# Substitutions at a nanobody interface with an acyl carrier protein

## Sequences and binding site

The target is an acyl carrier protein from Actinomycetes. The binder is a nanobody, numbered sequentially along the chain shown.

Target sequence: MATYDEILRELPQIINKVAGTPIGEITPDKALVNDLQIDSLSMVEIVLVAEDTFNVKIPDEDLKDLVTISEVAGYIEREQA

Starting binder sequence: QVQLQESGGGLVQAGGSLRLSCAASGTIDPDNTMGWYRQAPGKERELVAGILDGAGTKYADSVKGRFTISRDNAKNTVYLQMNSLKPEDTAVYYCAVIDEDEEEGGGFSAYWGQGTQVTVSS

The two are predicted to dock like this:
Amino acid sequence: MATYDEILRELPQIINKVAGTPIGEITPDKALVNDLQIDSLSMVEIVLVAEDTFNVKIPDEDLKDLVTISEVAGYIEREQA
Amino acid sequence: QVQLQESGGGLVQAGGSLRLSCAASGTIDPDNTMGWYRQAPGKERELVAGILDGAGTKYADSVKGRFTISRDNAKNTVYLQMNSLKPEDTAVYYCAVIDEDEEEGGGFSAYWGQGTQVTVSS
């Protein structure tokens, strides 16, 4: 079971792999769409990789309320238990 | 309920070509983002190509120059022309429609087809 801090370290790696966003720009307060400019095609792939990596489900209805890196990481920590 | 119907998959020799089609039905805005993802055995589903609303096309590096995505908005249909196929392209190919909710700062709903098998033999 990954801790919040572990998820915050791994999630930027996934985003860098999928979208090419430099690791140094991916900080907890950044919004995936508005700050990091991740398009919807990449967002779908990032979610699929994250679900597999952390063994969680992130339904679209829950994802729409998750704007920042920290919010996504918090969701993953809560749902993996 | 959104329904997506893929077609055009099959078995082909390396170097060959296939053309995939995906027709969308139901309540879908014809300006929605549409694309193709693929999943090889034991791997995550990955983006292959997509058409973004108002922003043009996007390709995975592994298929750039070999695959071409196109769209017939009147038919709500997206196509994937796959040329110079390699054994590494073997996967189930899934069509996706992504309904982007800009009012919520980047929320979306993804709708998936059943998948079509593409097998490239050496």

No structure or outcome here was measured: each is a computed judgment, based on how a structure prediction model rated the interface.

The modelled site was mostly helical. It combined a hydrophobic patch (target L41, M43, V44, L48 and L63) with acidic residues (D39, E45, D52 and D60) and the basic K64. Target S40 is the conserved serine that carries the phosphopantetheine arm in this protein family.

In the starting design, binder framework residues Y37, L47 and W112 covered L41, V44 and L48. In CDR2, K58 formed a salt bridge with D39 and a hydrogen bond with S42. In CDR3, I98 and F108 met the hydrophobic patch, E100 hydrogen-bonded to S40, E104 paired with K64, and the backbone of A110 hydrogen-bonded to D60.

## T33A/M34V

Under T33A/M34V, the interface with the target was predicted to become stronger, and the variant became the current lead. Both positions are in CDR1. T33 lay against target L41, and the smaller A33 still did. M34 had no steady target contact, whereas V34 came lightly up to L41. These small changes do not account for the gain, and the two effects cannot be separated.

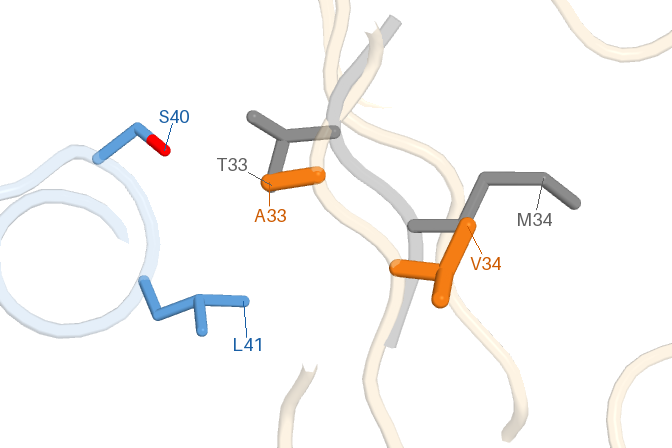
Close-up of T33A/M34V near target S40 and L41, with old side chains gray, new ones orange and target residues blue. Only one of the repeated predictions is pictured each time, with dashes for its possible hydrogen bonds; only those that persist from model to model count as bonds in the text.

## G54D/I98V/E104I

The predicted effect of G54D/I98V/E104I on binding was neutral, so the lead was retained. D54 in CDR2 met no target residue, as G54 had not. In CDR3, V98 kept the contacts of I98 with L41 and V44, probably because both side chains are hydrophobic and similar in shape. E104 had rested on V67; I104 only grazed K64.

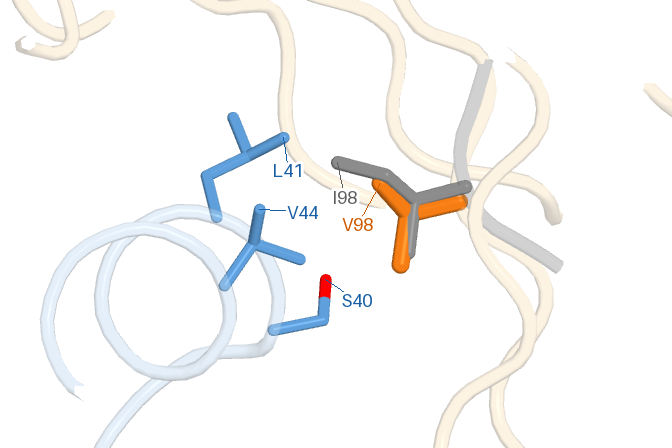
Close-up of I98V near target S40, L41 and V44.

## G105P/F108L

Variant G105P/F108L was classified as affinity-enhancing by prediction and became the current lead. Both substitutions are in CDR3. G105 had made only light contacts, while P105 settled against V33. L108 kept the contacts of F108 with M43, V44 and L63 but gave up D60. A plausible reason is that both new side chains are hydrophobic and met hydrophobic target residues, though their shares are unknown.

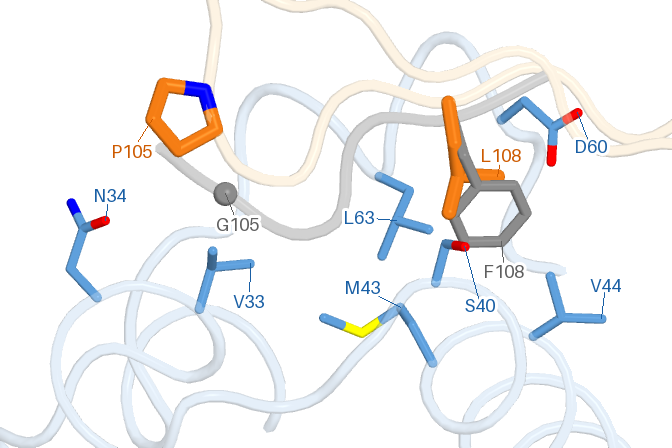
Close-up of G105P/F108L near target V33, N34, S40, M43, V44, D60 and L63.

## L52N/I98T

Under L52N/I98T, the interface was predicted to become much weaker, and the lead was retained. L52 in CDR2 had covered D39 and L41, which N52 met only lightly. I98 in CDR3 had covered S40, L41 and V44; T98 kept only a hydrogen bond to S40. Both substitutions replaced a hydrophobic side chain with a more polar one, a likely poor match for L41 and V44. The hydrogen bond from E100 to S40 also disappeared.

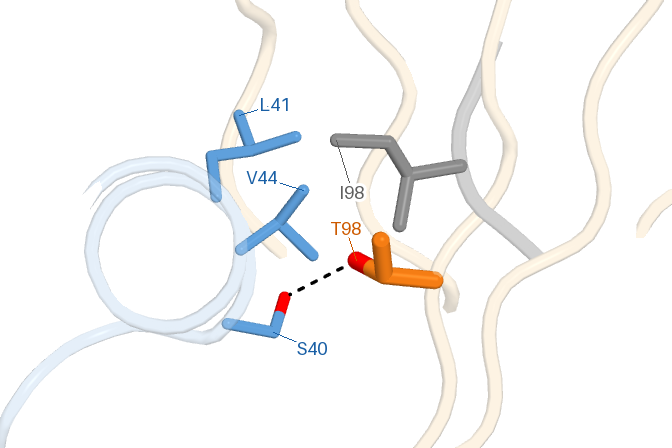
Close-up of I98T near target S40, L41 and V44.

## G35V/G50D/I98V

The predicted effect of G35V/G50D/I98V on binding was strongly negative, and the lead was retained. G35 in CDR1 and G50 in CDR2 both sat lightly against L41. The variant could not be placed reliably on the target, so its contacts cannot be read. Added bulk at either glycine, or the charge of D50 near L41, may have been responsible.

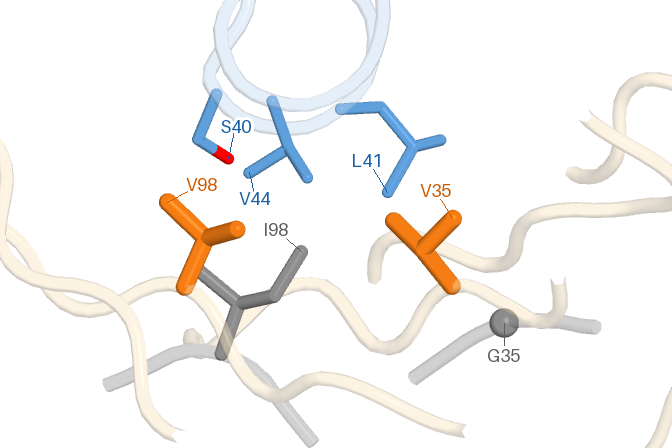
Close-up of G35V and I98V near target S40, L41 and V44.

## V34L/L108H/A110I

Variant V34L/L108H/A110I was classified as affinity-reducing by prediction, and the lead was retained. L34 in CDR1 still only grazed L41. In CDR3, L108 had covered M43, V44 and L63, but H108 reached only M43. I110 added contacts with V44 and D60 while its backbone kept the hydrogen bond to D60. The loss may reflect the more polar histidine suiting this patch less well than leucine.

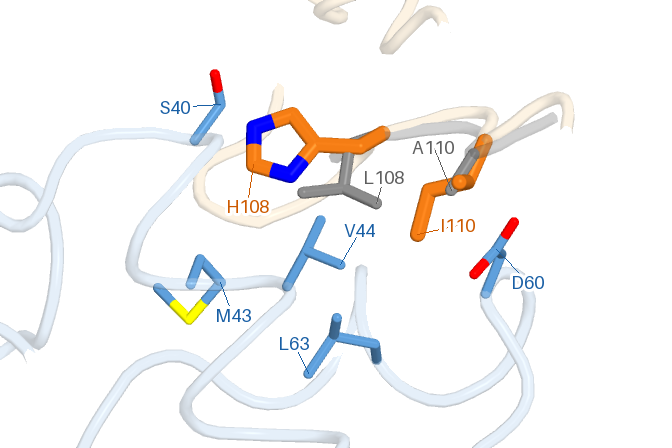
Close-up of L108H/A110I near target S40, M43, V44, D60 and L63.

## G35S/A110I

Under G35S/A110I, the interface was predicted to become much weaker, and the lead was retained. S35 in CDR1 touched L41 as lightly as G35 had. I110 in CDR3 gained contacts with V44, D60 and L63, but the backbone hydrogen bond to D60 was lost. So was the one from the backbone of L47 to E45, along with the packing of L47 against L41. Extra hydrophobic contact evidently did not offset the other changes.

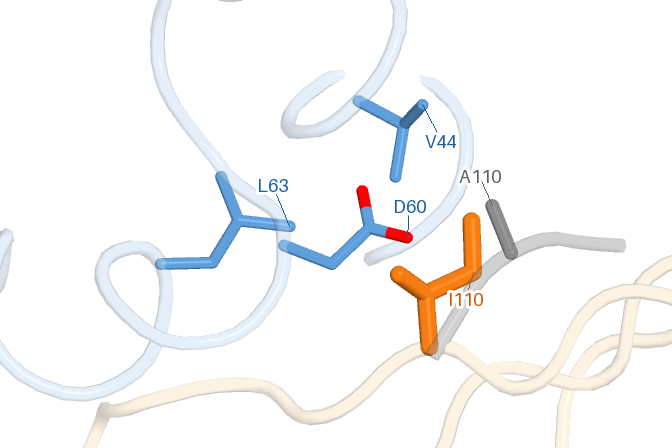
Close-up of A110I near target V44, D60 and L63.

## E103D/E104I/S109F

The predicted effect of E103D/E104I/S109F on binding was positive, and the variant became the current lead. All three positions are in CDR3. Position 103 had no steady target contact before or after. E104 had sat near D65, another negative charge; I104 instead lay along K64. S109 had only grazed D60, whereas the larger F109 rested on it. Relief of like-charge repulsion and the added contact are plausible reasons, but the contributions were not isolated.

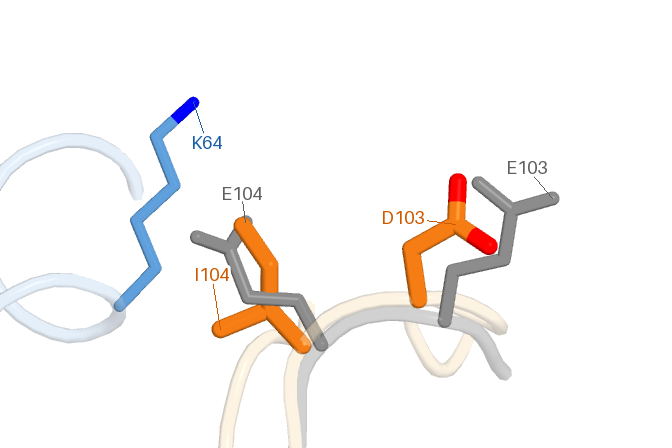
Close-up of E103D/E104I near target K64.

## D53S/T57L

Variant D53S/T57L was classified as affinity-neutral by prediction, and the lead was retained. Both CDR2 positions lacked steady target contacts before and after, which fits the result. K58 no longer packed against L41, apparently without a noticeable cost.

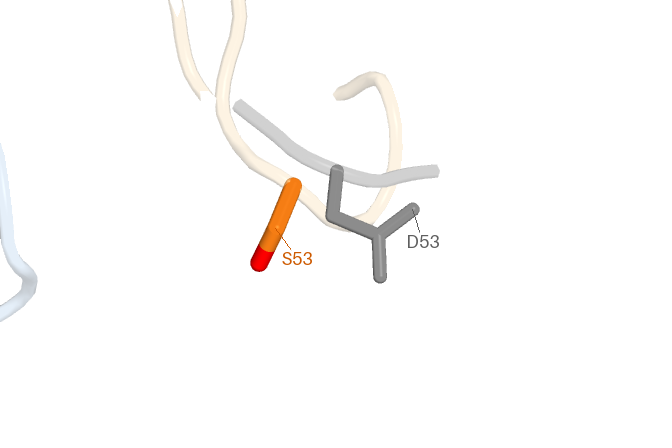
Close-up of D53S, with no target residue near enough to be drawn.

## P30E/A55G

Under P30E/A55G, the interface was predicted to become neither stronger nor weaker, and the lead was retained. Position 30 in CDR1 and position 55 in CDR2 made no steady target contact with either residue. The neutral result is consistent with their distance from the target.

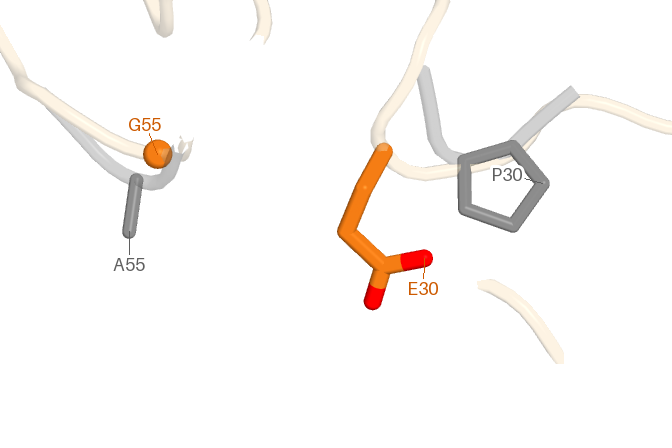
Close-up of P30E/A55G, with no target residue near enough to be drawn.

## N32D/D99R

The predicted effect of N32D/D99R on binding was negative, and the lead was retained. Neither position 32 in CDR1 nor position 99 in CDR3 had a steady target contact before or after. Nearby, however, E100 lost both its hydrogen bond and its packing with S40, and P105 moved off V33. The harm may therefore have been indirect, through altered CDR3 placement.

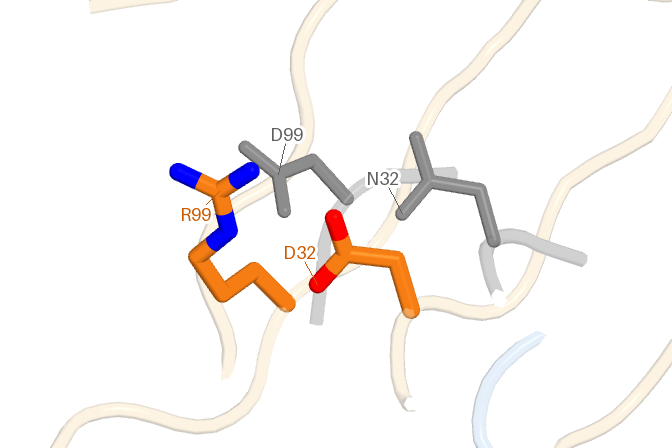
Close-up of N32D/D99R, with no target residue near enough to be drawn.

## G50A/F109Y

Variant G50A/F109Y was classified as strongly affinity-reducing by prediction, and the lead was retained. G50 in CDR2 had lightly touched L41, and F109 in CDR3 had rested on D60. The model gave no dependable placement for the variant, so neither new contact can be described. Even a methyl group at position 50 may be too bulky, but F109Y could also have contributed.

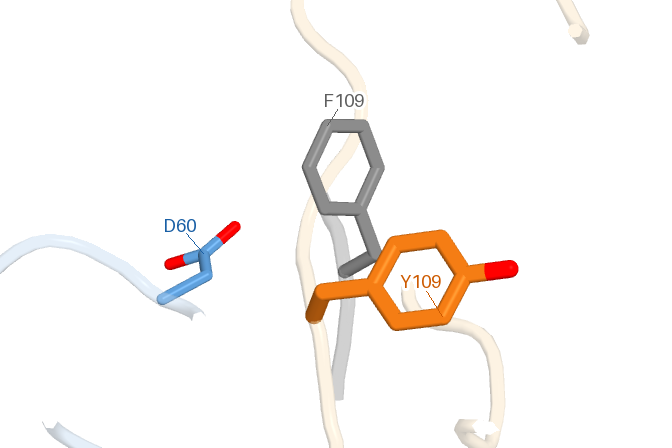
Close-up of F109Y near target D60.

## G35P/I104T

Under G35P/I104T, the interface was predicted to become much weaker, and the lead was retained. G35 in CDR1 had grazed L41, and I104 in CDR3 had lain along K64. The variant's position on the target was too uncertain to interpret. Proline restricts the backbone, which may have disturbed CDR1, while threonine offers less hydrophobic surface than isoleucine.

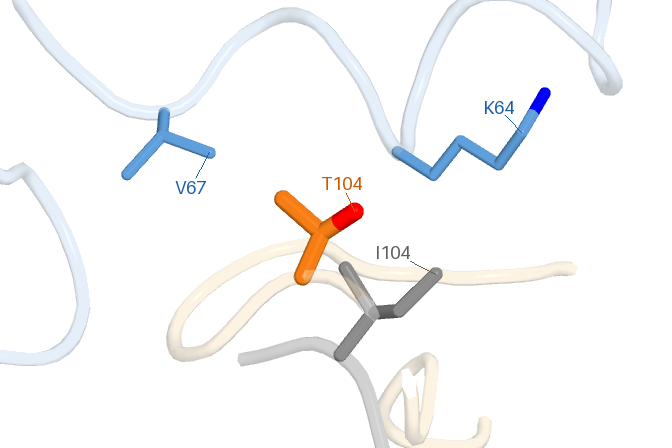
Close-up of I104T near target K64 and V67.

## K58Y/F109H

The predicted effect of K58Y/F109H on binding was strongly negative, and the lead was retained. K58 in CDR2 had formed a salt bridge with D39, hydrogen-bonded to S42 and covered L41. F109 in CDR3 had rested on D60. No trustworthy pose was obtained. Tyrosine lacks the positive charge needed to pair with D39, a likely contributor to the loss.

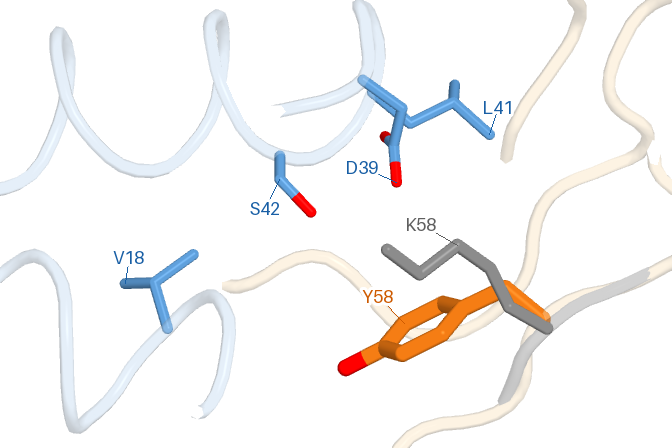
Close-up of K58Y near target V18, D39, L41 and S42, with the variant laid onto the earlier design's pose.

## A33G/F109V

Variant A33G/F109V was classified as strongly affinity-reducing by prediction, and the lead was retained. A33 in CDR1 had packed against L41, but G33 had no steady contact. V109 in CDR3 only grazed D60, where F109 had rested. P105 also lost V33. Both substitutions removed side-chain bulk, which probably left the interface less well filled.

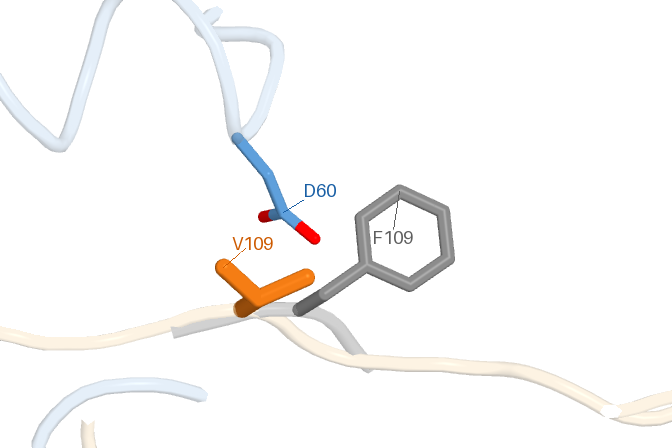
Close-up of F109V near target D60.

## P30E/T57L/I98V

Under P30E/T57L/I98V, the interface was predicted to become neither stronger nor weaker, and the lead was retained. Positions 30 in CDR1 and 57 in CDR2 remained without steady target contacts. I98 in CDR3 had lightly touched S40, L41 and V44; V98 packed against V44. Framework E44 gained a salt bridge with K17, while K58 lost its packing on L41. These changes may have offset one another.

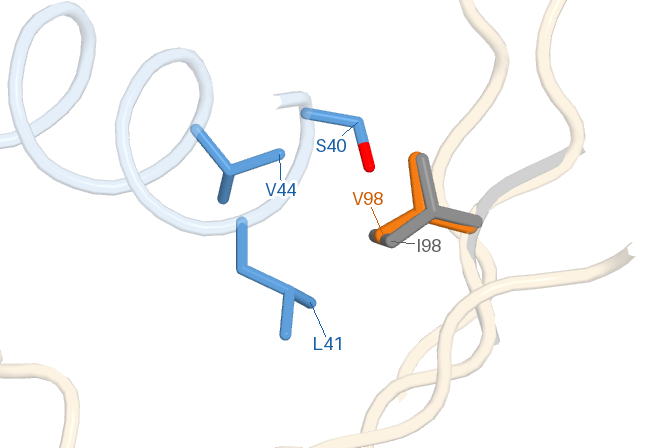
Close-up of I98V near target S40, L41 and V44.

## I51Y/E100D

The predicted effect of I51Y/E100D on binding was negative, and the lead was retained. Position 51 in CDR2 grazed L41 with either residue. E100 in CDR3 had hydrogen-bonded to S40 and packed against it, but D100 barely reached it. Aspartate has the same charge on a shorter side chain, which may explain the lost contact.

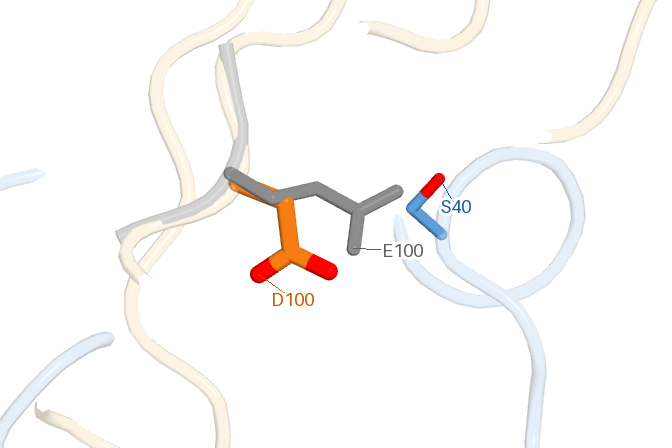
Close-up of E100D near target S40.

## E100R/L108D

Variant E100R/L108D was classified as strongly affinity-reducing by prediction, and the lead was retained. In CDR3, E100 had hydrogen-bonded to S40, and L108 had covered S40, M43, V44 and L63. The variant had no reliable modelled placement. A charged aspartate is a likely mismatch for the hydrophobic patch, though E100R also reversed a charge.

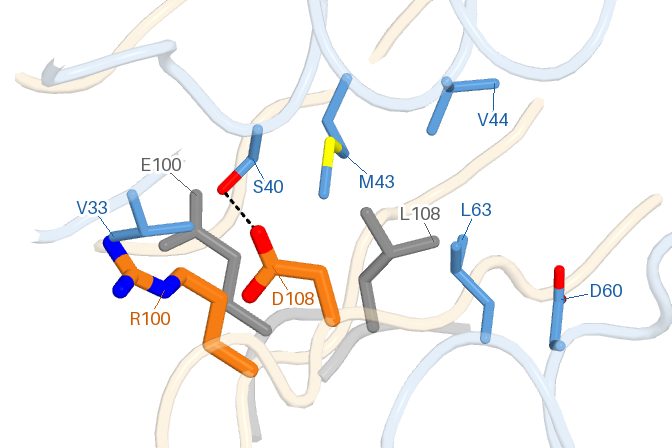
Close-up of E100R/L108D near target V33, S40, M43, V44, D60 and L63.

## T57L/I98V/E102P

Under T57L/I98V/E102P, the interface was predicted to become neither stronger nor weaker, and the lead was retained. Positions 57 in CDR2 and 102 in CDR3 had no steady target contact before or after. V98 in CDR3 again packed against V44. E44 gained a salt bridge with K17, and K58 lost its packing on L41, with no net change predicted.

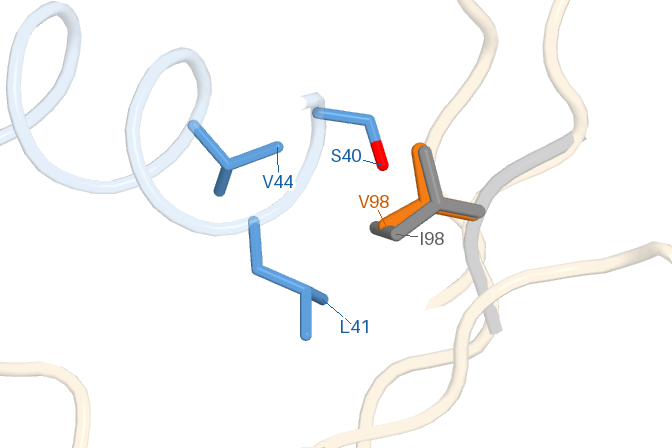
Close-up of I98V near target S40, L41 and V44.

## Final design

The best design overall was the E103D/E104I/S109F variant, which also carried T33A/M34V and G105P/F108L. It was predicted to bind far better than the starting design.

Final binder sequence: QVQLQESGGGLVQAGGSLRLSCAASGTIDPDNAVGWYRQAPGKERELVAGILDGAGTKYADSVKGRFTISRDNAKNTVYLQMNSLKPEDTAVYYCAVIDEDEDIPGGLFAYWGQGTQVTVSS

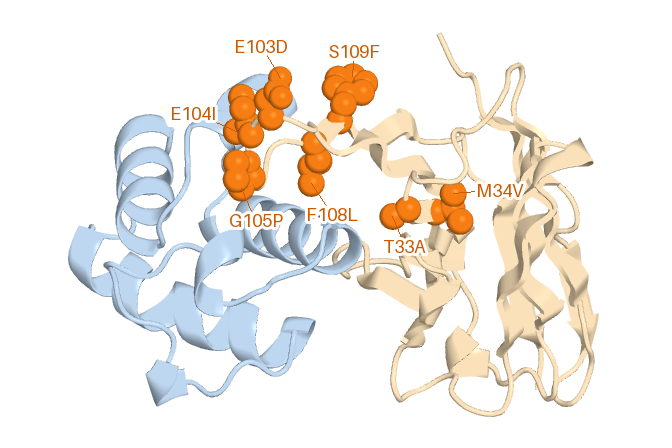
The whole final complex, with target pale blue, binder pale orange and side chains that differ from the start shown as orange spheres.

## What this target wants from a binder

The predictions favor a hydrophobic surface over target L41, M43, V44, L48 and L63, framed by a few polar contacts. At binder position 108, leucine served well, while variants with histidine or aspartate fared worse. Position 98 tolerated isoleucine or valine; threonine appeared only in a much weaker variant, alongside L52N. Leucine at position 52 and the framework residues Y37, L47 and W112 completed this surface.

Polar contacts appear to need specific side chains. The predictions favor lysine at position 58, facing D39 and S42, although its packing on L41 seemed dispensable. They favor glutamate at position 100, facing S40, since variants with aspartate or arginine there did worse. The A110 backbone contact with D60 is also worth keeping: isoleucine at 110 added contacts, but only in weaker variants.

At the edge of the site, P105 against V33, I104 along K64 and F109 on D60 all arrived in improved variants. Small residues suited the tight CDR1 and CDR2 positions: alanine at 33, and glycine at 35 and 50. Every variant that replaced either glycine was predicted to be much weaker.

Most of these lessons carry some doubt, because substitutions were always made in combination. The predictions advise against polar or charged side chains facing the hydrophobic patch, and against bulk at positions 35 and 50. Positions 30, 53, 55 and 57 offer more freedom, but N32D/D99R shows that residues without direct target contact can still matter.